Side-chain replacements in a minibinder against nicotinamide riboside kinase 1

A helix-borne phenylalanine marked the modelled binding site on nicotinamide riboside kinase 1 from stick insects (Phasmatodea). Glutamates and a lysine shared its helix, while a second helix and a cysteine-bearing stretch lay nearby. The 75-residue binder met this surface with its second and third helices. All structures and binding effects described here were computed, and none was measured.

Target sequence: MWLVVGISGVTCGGKSTLAKALHQALPGSRIISQDDYFLPEDSSRHILVPEMNHFNWEIMSSLDMEKMEIAISDILSTVPPVNKCPCIDTFPQVLIIEGFLILNYPPLLNLCQLKYYITLTREQCLLRRISRVYNPPDVPGYFEKCVWPEYVAHRDKVLGAVADVKVLDGSEDMETMIEHVFQDVKGFTQEVNNFSLSKVE

Starting binder: SEQARLMAELRELMSPEDYEHFKQMLADVRGRMEAGYAGDDASGAERERREAHIDRIIVHHAEIMLDIVRARLAQ

Predicted structure:
């Protein structure tokens, strides 16, 4: 049985870093990153921002979500090797899905049992973004016109519509965020065990 | 230590084979987390925080396993 953990949020908020650290700490876990599913630059699905002569990469049409869904479905259909210990076989096996638009996409949103949204202030996000290299590179005004406004819109939709999403402060220590997720994994395991016991009645 | 207490309880409740497999799983987790910090130039205080963090994560794994074992025995 897979426990699906969705990590979404702001660019440069630490989504990939958190996912990788969780993967290191979770035996048998898998990661699927939305960054691997951007459409090729020559795709006809891209939306041009005419005043910048630059595509808007911050929107759903920049992504091959059908291909991402297939990759996730393939992992979820995997049967792990059978151990001789029933207790070890029931230990949570985690699939980590991370990406800036995963919780804005109902087919993925509905797969996630634990959901996190990482936030930053605009200033924090800008400072981190200017230190990164992108392909294609940001053009002047791209952060102000596209990156931040699209993030705010995506964030407000998720936080307004998804009742059980947990907000993480991207300026906090990574270790603090990891430990928060582990407390939730523990709680999930306790709820699964309690549900099974109540059904034995 | 808290880890030692939890592992002693697990040793009593699990078969010797299952207990050794779980111990190996925890050792593998620690090794992967430590490798994640490799090549980082960390202060002494940072290294202490990282070690404490890894210890807490190992404790979380042991607590989860204990919950599972107890639930199975209580059925």
């Amino acid at each position: 049985m897979w426990l699906v953990v969705g990590i979404s949020g702001v660019t440069c908020g630490g989504k990939s870093t958190l996912a990788k650290a969780l993967h290191q700490a979770l035996p048998g876990s898998r990661i699927i990153s939305q960054d691997d599913y951007f459409l090729p630059e020559d795709s006809s699905r891209h939306i041009l921002v005419p005043e910048m002569n630059h595509f808007n990469w911050e929107i759903m049409s920049s992504l091959d979500m059908e291909k991402m869904e297939i990759a996730i479905s393939d992992i979820l259909s995997t049967v792990p090797p059978v151990n001789k210990c029933p207790c070890i076989d029931t230990f949570p096996q985690v699939l980590i899905i991370e990406g800036f638009l995963i919780l804005n996409y109902p087919p993925l949103l509905n797969l996630c049992q634990l959901k996190y949204y990482i936030t930053l202030t605009r200033e924090q996000c800008l400072l981190r973004r200017i230190s990164r290299v992108y392909n294609p590179p940001d053009v002047p005004g791209y952060f102000e016109k596209c990156v931040w406004p699209e993030y705010v819109a995506h964030r407000d939709k998720v936080l307004g519509a998804v009742a059980d999403v947990k907000v993480l402060d991207g300026s906090e220590d990574m270790e603090t965020m990891i430990e928060h997720v582990f407390q939730d994994v523990k709680g999930f395991t306790q709820e699964v065990n309690n549900f099974s016991l109540s059904k034995v009645e | 230590s808290e880890q030692a207490r939890l592992m002693a309880e697990l040793r009593e409740l699990m078969s010797p084979e299952d207990y050794e497999h779980f111990k190996q799983m925890l050792a593998d987790v620690r090794g992967r987390m430590e490798a994640g910090y490799a090549g980082d130039d960390a202060s002494g205080a940072e290294r202490e925080r990282r070690e404490a963090h890894i210890d807490r994560i190992i404790v979380h794994h042991a607590e989860i396993m204990l919950d599972i074992v107890r639930a199975r025995l209580a059925q």

In each trial, a script made one replacement in the incumbent, the best design up to that point, and the variant was compared with it.

Trial 1. Binder methionine 33, which rested against target Ala25 from helix 2, was changed to leucine. The variant was predicted to bind far worse, and no reliable binding pose emerged. Branched leucine may have fitted poorly where flexible methionine lay, but without a pose the cause remained uncertain.

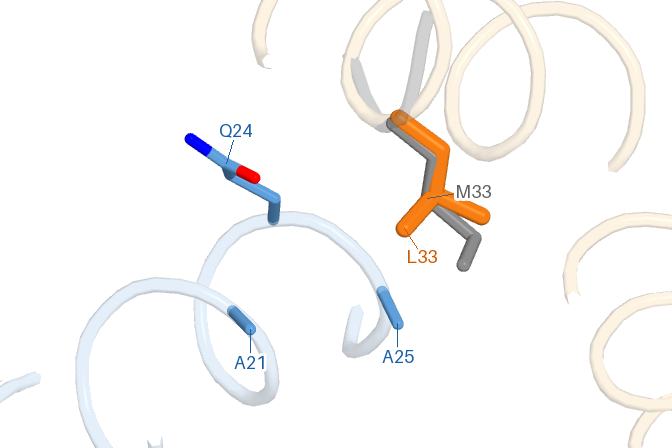
Methionine 33 to leucine, overlaid on the earlier pose near target Ala21, Gln24 and Ala25, with the old side chain gray, the new one orange and target residues blue. Dashes in these pictures mark polar contacts in a single prediction; the text goes by what most predictions agree on, which may be fewer bonds.

Trial 2. In binder helix 3, methionine 65 to glutamine replaced a side chain touching target Cys87, Ile88 and Phe91. The variant was predicted to bind better and became the incumbent. Gln65 touched only Cys87. Binder Arg32 gained a hydrogen bond to the target's His23 backbone, while binder Met25 and His61 lost contact with Phe91, and Ile64 with Pro92. A polar side chain may have let the helices settle differently, but the contacts did not clearly explain the gain.

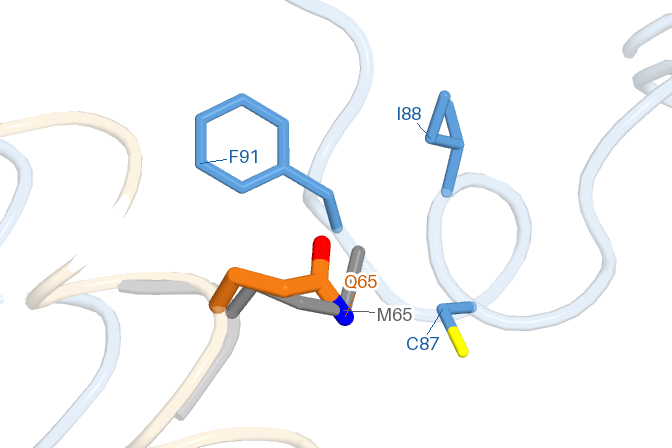
Methionine 65 to glutamine, with target Cys87, Ile88 and Phe91.

Trial 3. Isoleucine 57 to valine shortened a helix 3 side chain lying against target Phe182. Predicted binding was essentially unchanged, and the incumbent stayed. Valine still reached the aromatic ring, suggesting that the extra carbon of isoleucine contributed little.

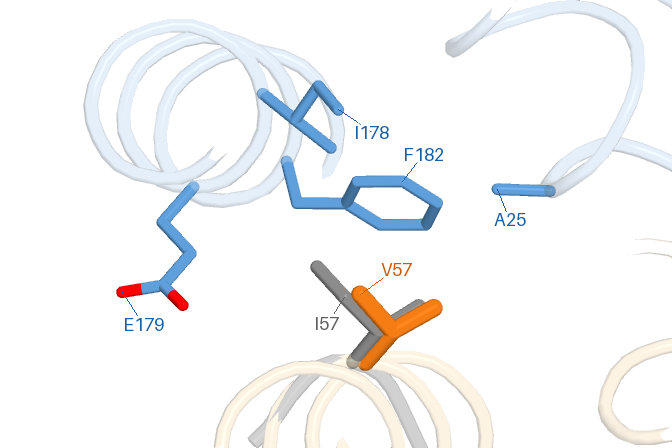
Isoleucine 57 to valine, with target Ala25, Ile178, Glu179 and Phe182.

Trial 4. Binder arginine 49, in helix 3, formed a salt bridge with target Glu175 and was changed to lysine. The two designs were comparable by the score, so arginine was retained. Lys49 paired with target Asp173 instead, apparently trading one acidic partner for another at no cost.

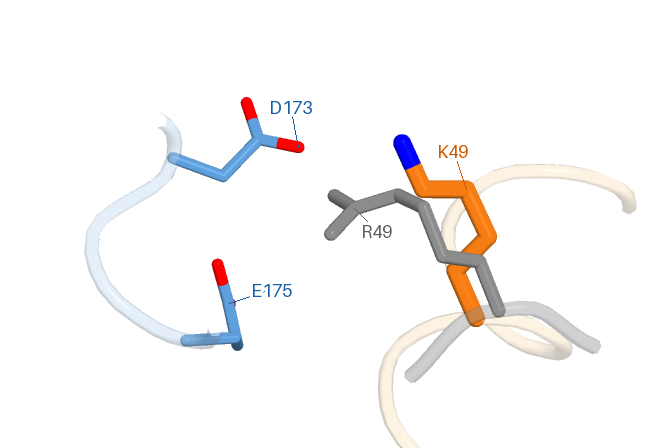
Arginine 49 to lysine, with target Asp173 and Glu175.

Trial 5. Near the end of helix 3, alanine 71 sat against target Asn193 and was changed to glutamate. This was predicted to diminish binding sharply. Glu71 touched both Asn193 and Leu197, and binder His61 regained contact with Phe91. The added contacts were no advantage, possibly because a carboxylate beside a leucine gave up water without finding a positive partner.

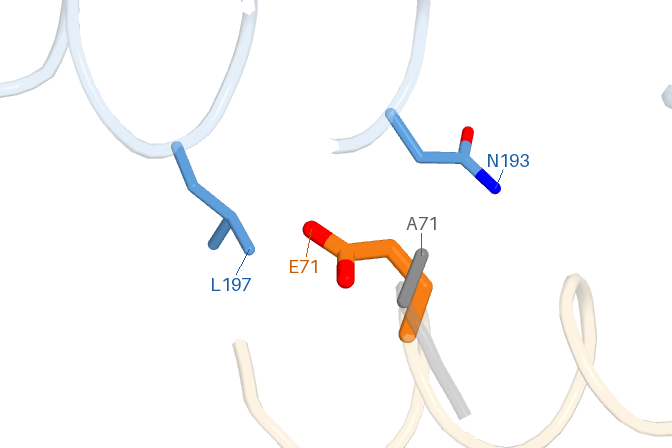
Alanine 71 to glutamate, with target Asn193 and Leu197.

Trial 6. Arginine 56 to methionine removed a positive charge from helix 3, where the side chain lay along target Glu179. The variant was inferior by the score. Met56 still touched Glu179 but could not complement its charge, the likeliest reason for the decline. The bond from binder Arg32 to target His23 also disappeared.

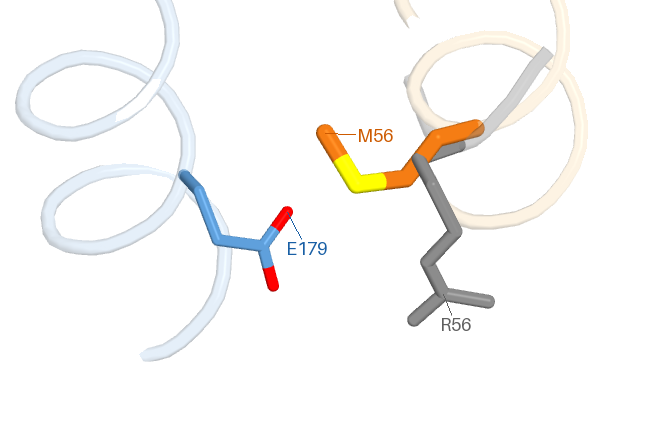
Arginine 56 to methionine, with target Glu179.

Trial 7. Binder arginine 32, in helix 2, touched target Gln24 and hydrogen-bonded to the backbones of His23 and Gln24. It was changed to leucine. The variant was predicted to bind far worse and could not be placed on the target with confidence. Arginine can reach backbone carbonyls at the end of a helix and donate hydrogen bonds to them, so leucine probably removed an anchor.

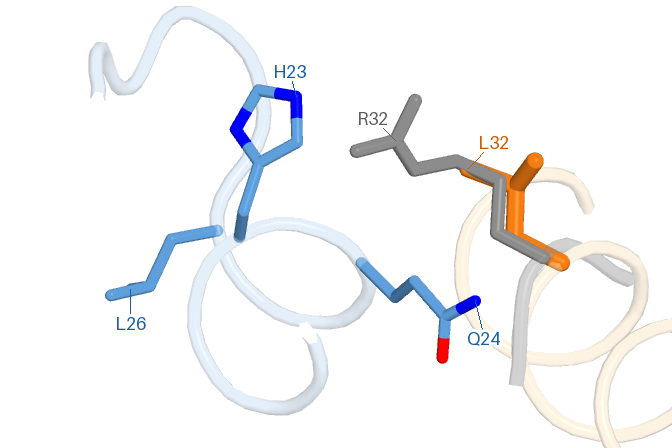
Arginine 32 to leucine, overlaid on the earlier pose near target His23, Gln24 and Leu26.

Trial 8. Methionine 14 to tryptophan enlarged a binder loop residue that only grazed target Cys87. The score did not separate the designs, and methionine stayed. Trp14 made fuller contact with Cys87, while the bond from binder Arg32 to His23 was lost. Either these changes offset each other or neither mattered much.

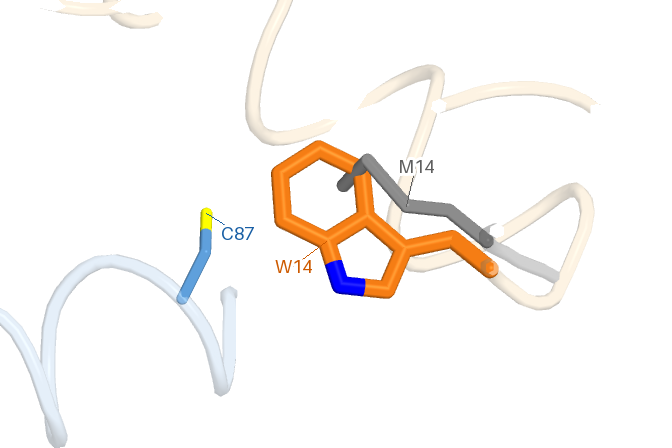
Methionine 14 to tryptophan, with target Cys87.

Trial 9. Histidine 61, midway along helix 3, hydrogen-bonded to the target's Ala25 backbone and leaned on Phe182. It was changed to lysine, and the variant was far inferior by the score. The binder adopted a different pose, in which Lys61 touched target Asn110 and bonded to its backbone. A long, charged side chain was probably hard to accommodate beside Phe182 at the centre of the original interface.

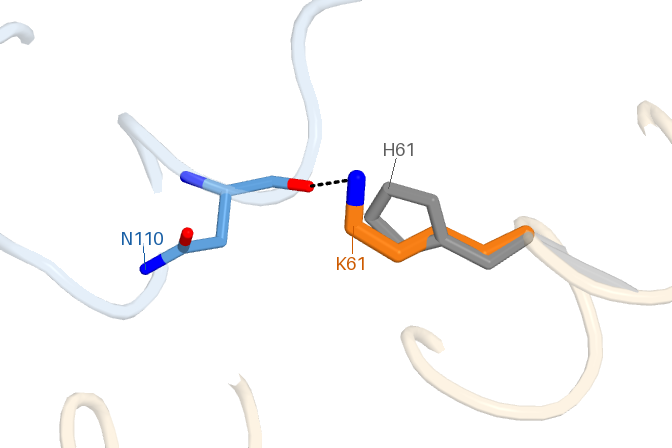
Histidine 61 to lysine, with target Asn110 and the earlier binder overlaid on the variant's pose.

Trial 10. Glycine 36 to alanine added a methyl group in helix 2, at a position that just brushed target Gln24. No real change in binding was predicted, and glycine was kept. Ala36 remained marginal to the interface, which probably left it little influence. The bond from binder Arg32 to His23 again vanished without evident penalty.

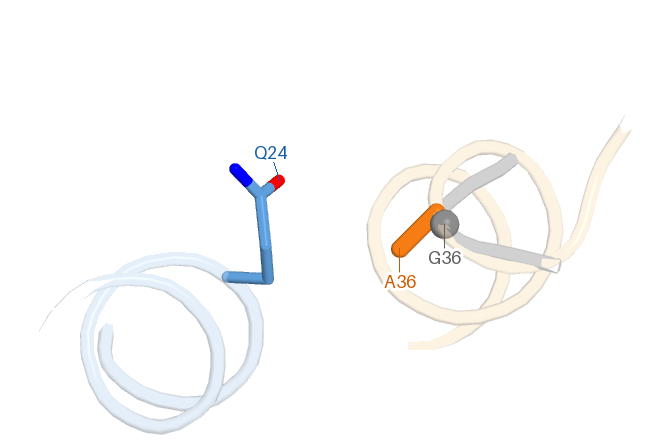
Glycine 36 to alanine, with target Gln24.

Trial 11. Binder arginine 72, at the far end of helix 3, donated a hydrogen bond to the backbone of target Pro86 and was changed to lysine. The variant was level with the incumbent by the score and was not adopted. Lys72 made no persistent target contact, which suggested that this peripheral bond was dispensable.

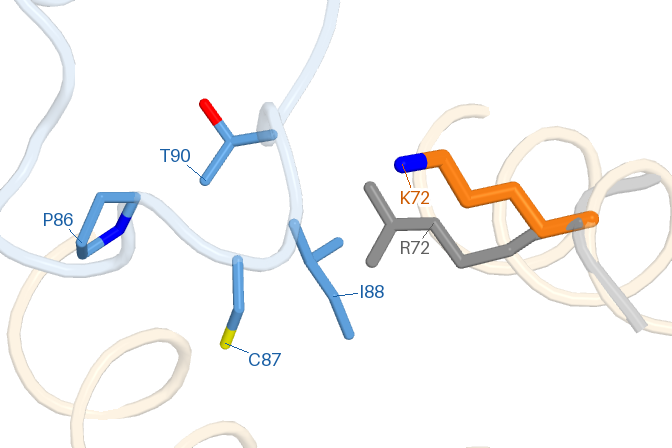
Arginine 72 to lysine, with target Pro86, Cys87, Ile88 and Thr90.

Trial 12. Glutamate 63 to phenylalanine replaced a helix 3 residue that lay against target Lys186 and formed a salt bridge with it. The variant was predicted to bind worse. Phe63 maintained contact with the lysine, but contact with a ring evidently did not make up for the lost charge pair.

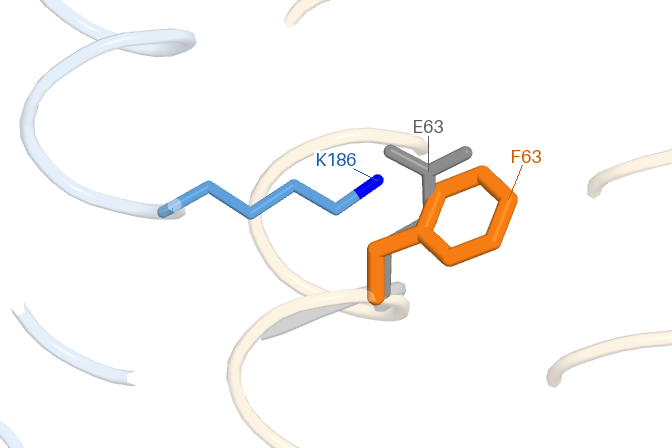
Glutamate 63 to phenylalanine, with target Lys186.

Trial 13. Binder isoleucine 64, in helix 3, nestled among target Phe91, Lys186 and Thr189 and was changed to threonine. A large loss of binding was predicted. Thr64 still met Phe91 and Thr189 but no longer reached Lys186. The smaller side chain probably underfilled this space and brought a hydroxyl into largely nonpolar surroundings.

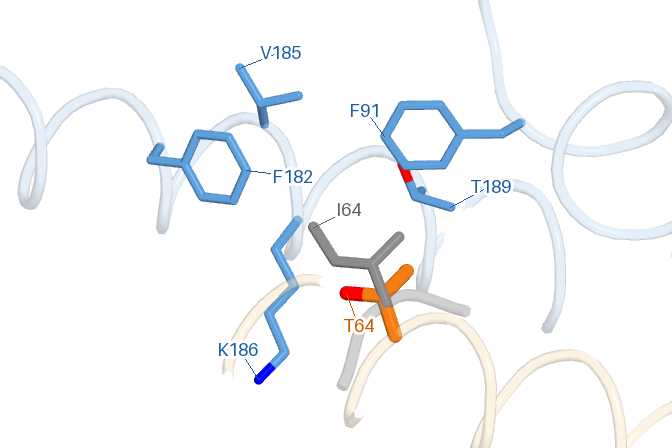
Isoleucine 64 to threonine, with target Phe91, Phe182, Val185, Lys186 and Thr189.

Trial 14. Histidine 61 to asparagine altered the binder residue that bonded to the target's Ala25 backbone and touched Phe182. The variant was predicted to bind about as well, and histidine remained. Asn61 preserved both interactions and also touched Pro27. Nearby contacts shifted, with binder Ile64 exchanging Thr189 for Pro92. Taken with the lysine result, this suggested that the position suited a compact, neutral hydrogen-bond donor.

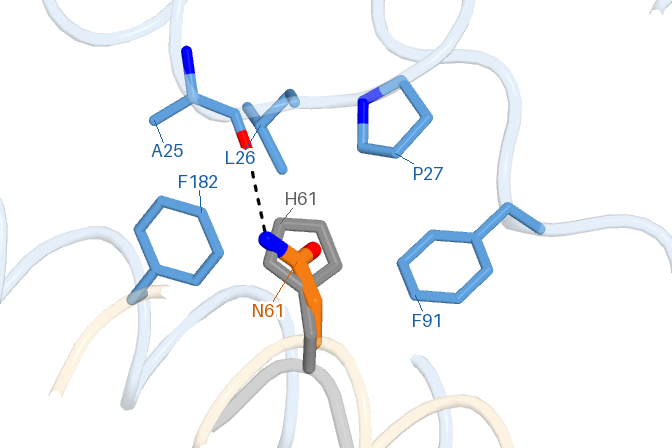
Histidine 61 to asparagine, with target Ala25, Leu26, Pro27, Phe91 and Phe182.

Trial 15. Arginine 49 to histidine replaced the binder's salt-bridge partner for target Glu175. The score showed no meaningful difference, and the incumbent stood. His49 touched Glu175 without forming a salt bridge. Since lysine had also been tolerated, the charge pair at this edge of the site appeared to matter little.

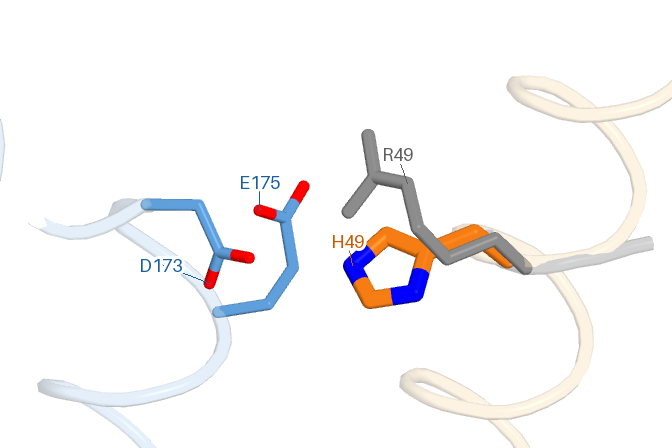
Arginine 49 to histidine, with target Asp173 and Glu175.

Trial 16. Binder glutamate 63, paired with target Lys186, was changed to tyrosine. The variant proved far inferior by the score. Like phenylalanine, Tyr63 lay against the lysine without a salt bridge, reinforcing the inference that negative charge was useful here. The contacts did not explain why tyrosine cost more.

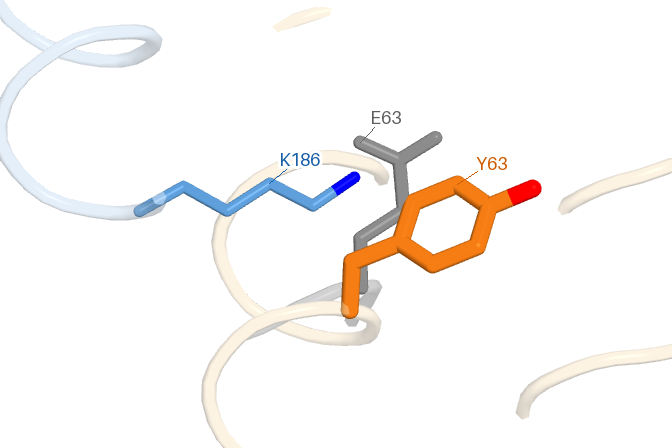
Glutamate 63 to tyrosine, with target Lys186.

Trial 17. Histidine 60 to phenylalanine exchanged one ring for another in helix 3, where the histidine touched target Phe182. This was predicted to boost binding, and the variant became the incumbent. Phe60 contacted Glu179 and Gln183 as well as Phe182, and binder His21 gained contact with target Lys84. The larger, less polar ring probably covered Phe182 and the carbon portions of its neighbours more effectively.

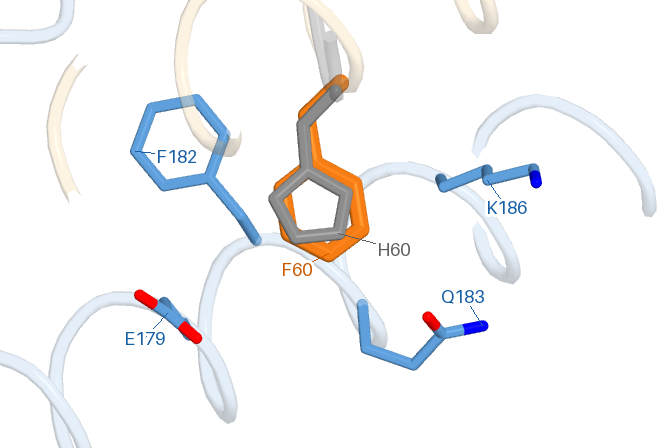
Histidine 60 to phenylalanine, with target Glu179, Phe182, Gln183 and Lys186.

Trial 18. Binder arginine 56, which in this incumbent both lay along target Glu179 and formed a salt bridge with it, was changed to lysine. Predicted binding stayed about the same, and arginine was retained. Lys56 kept the salt bridge with less surrounding contact. Set against the methionine result, this suggested that positive charge mattered more than side-chain shape.

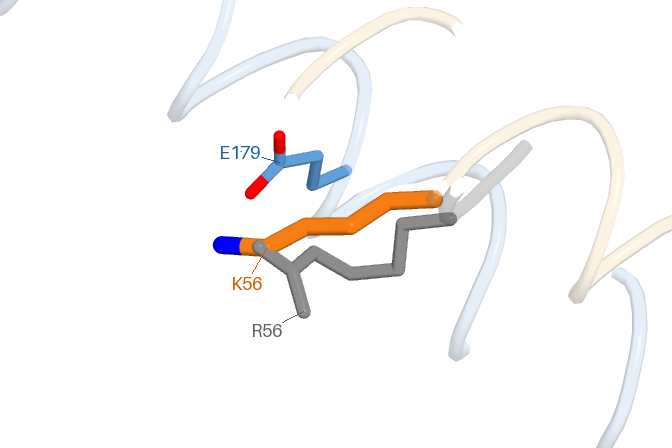
Arginine 56 to lysine, with target Glu179.

The best design overall was that of trial 17, carrying methionine 65 to glutamine and histidine 60 to phenylalanine. It was predicted to bind far better than the starting binder, with a confidently modelled interface.

Final binder: SEQARLMAELRELMSPEDYEHFKQMLADVRGRMEAGYAGDDASGAERERREAHIDRIIVFHAEIQLDIVRARLAQ

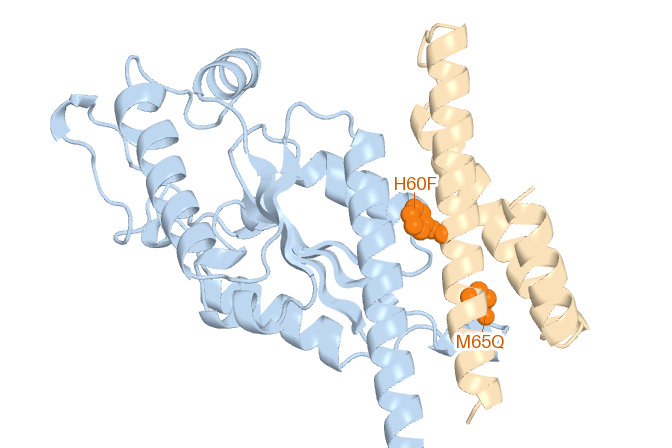
The final complex, with the target pale blue, the binder pale orange and side chains that differ from the start as orange spheres.

The predictions favored a nonpolar centre on binder helix 3: phenylalanine at 60 and isoleucine or valine at 57 against target Phe182, and isoleucine at 64 against Phe91, Lys186 and Thr189. Within that centre, position 61 suited histidine or asparagine, bonded to the target's Ala25 backbone. On the flanks, they favored a positive residue at 56 facing Glu179 and glutamate at 63 facing Lys186. On binder helix 2, Arg32 and Met33 appeared to secure the contact with target Gln24 and Ala25. Glutamine was preferred to methionine at 65, although it made no clear target contact in the final model, and positions 14, 36, 49 and 72 tolerated the replacements tried.

The predictions argued against leucine at binder positions 32 or 33, methionine at 56, lysine at 61, phenylalanine or tyrosine at 63, threonine at 64 and glutamate in place of the small alanine at 71. They rewarded side chains matched to the local charge, space and backbone of the target, whereas extra contact alone was no guarantee of improvement.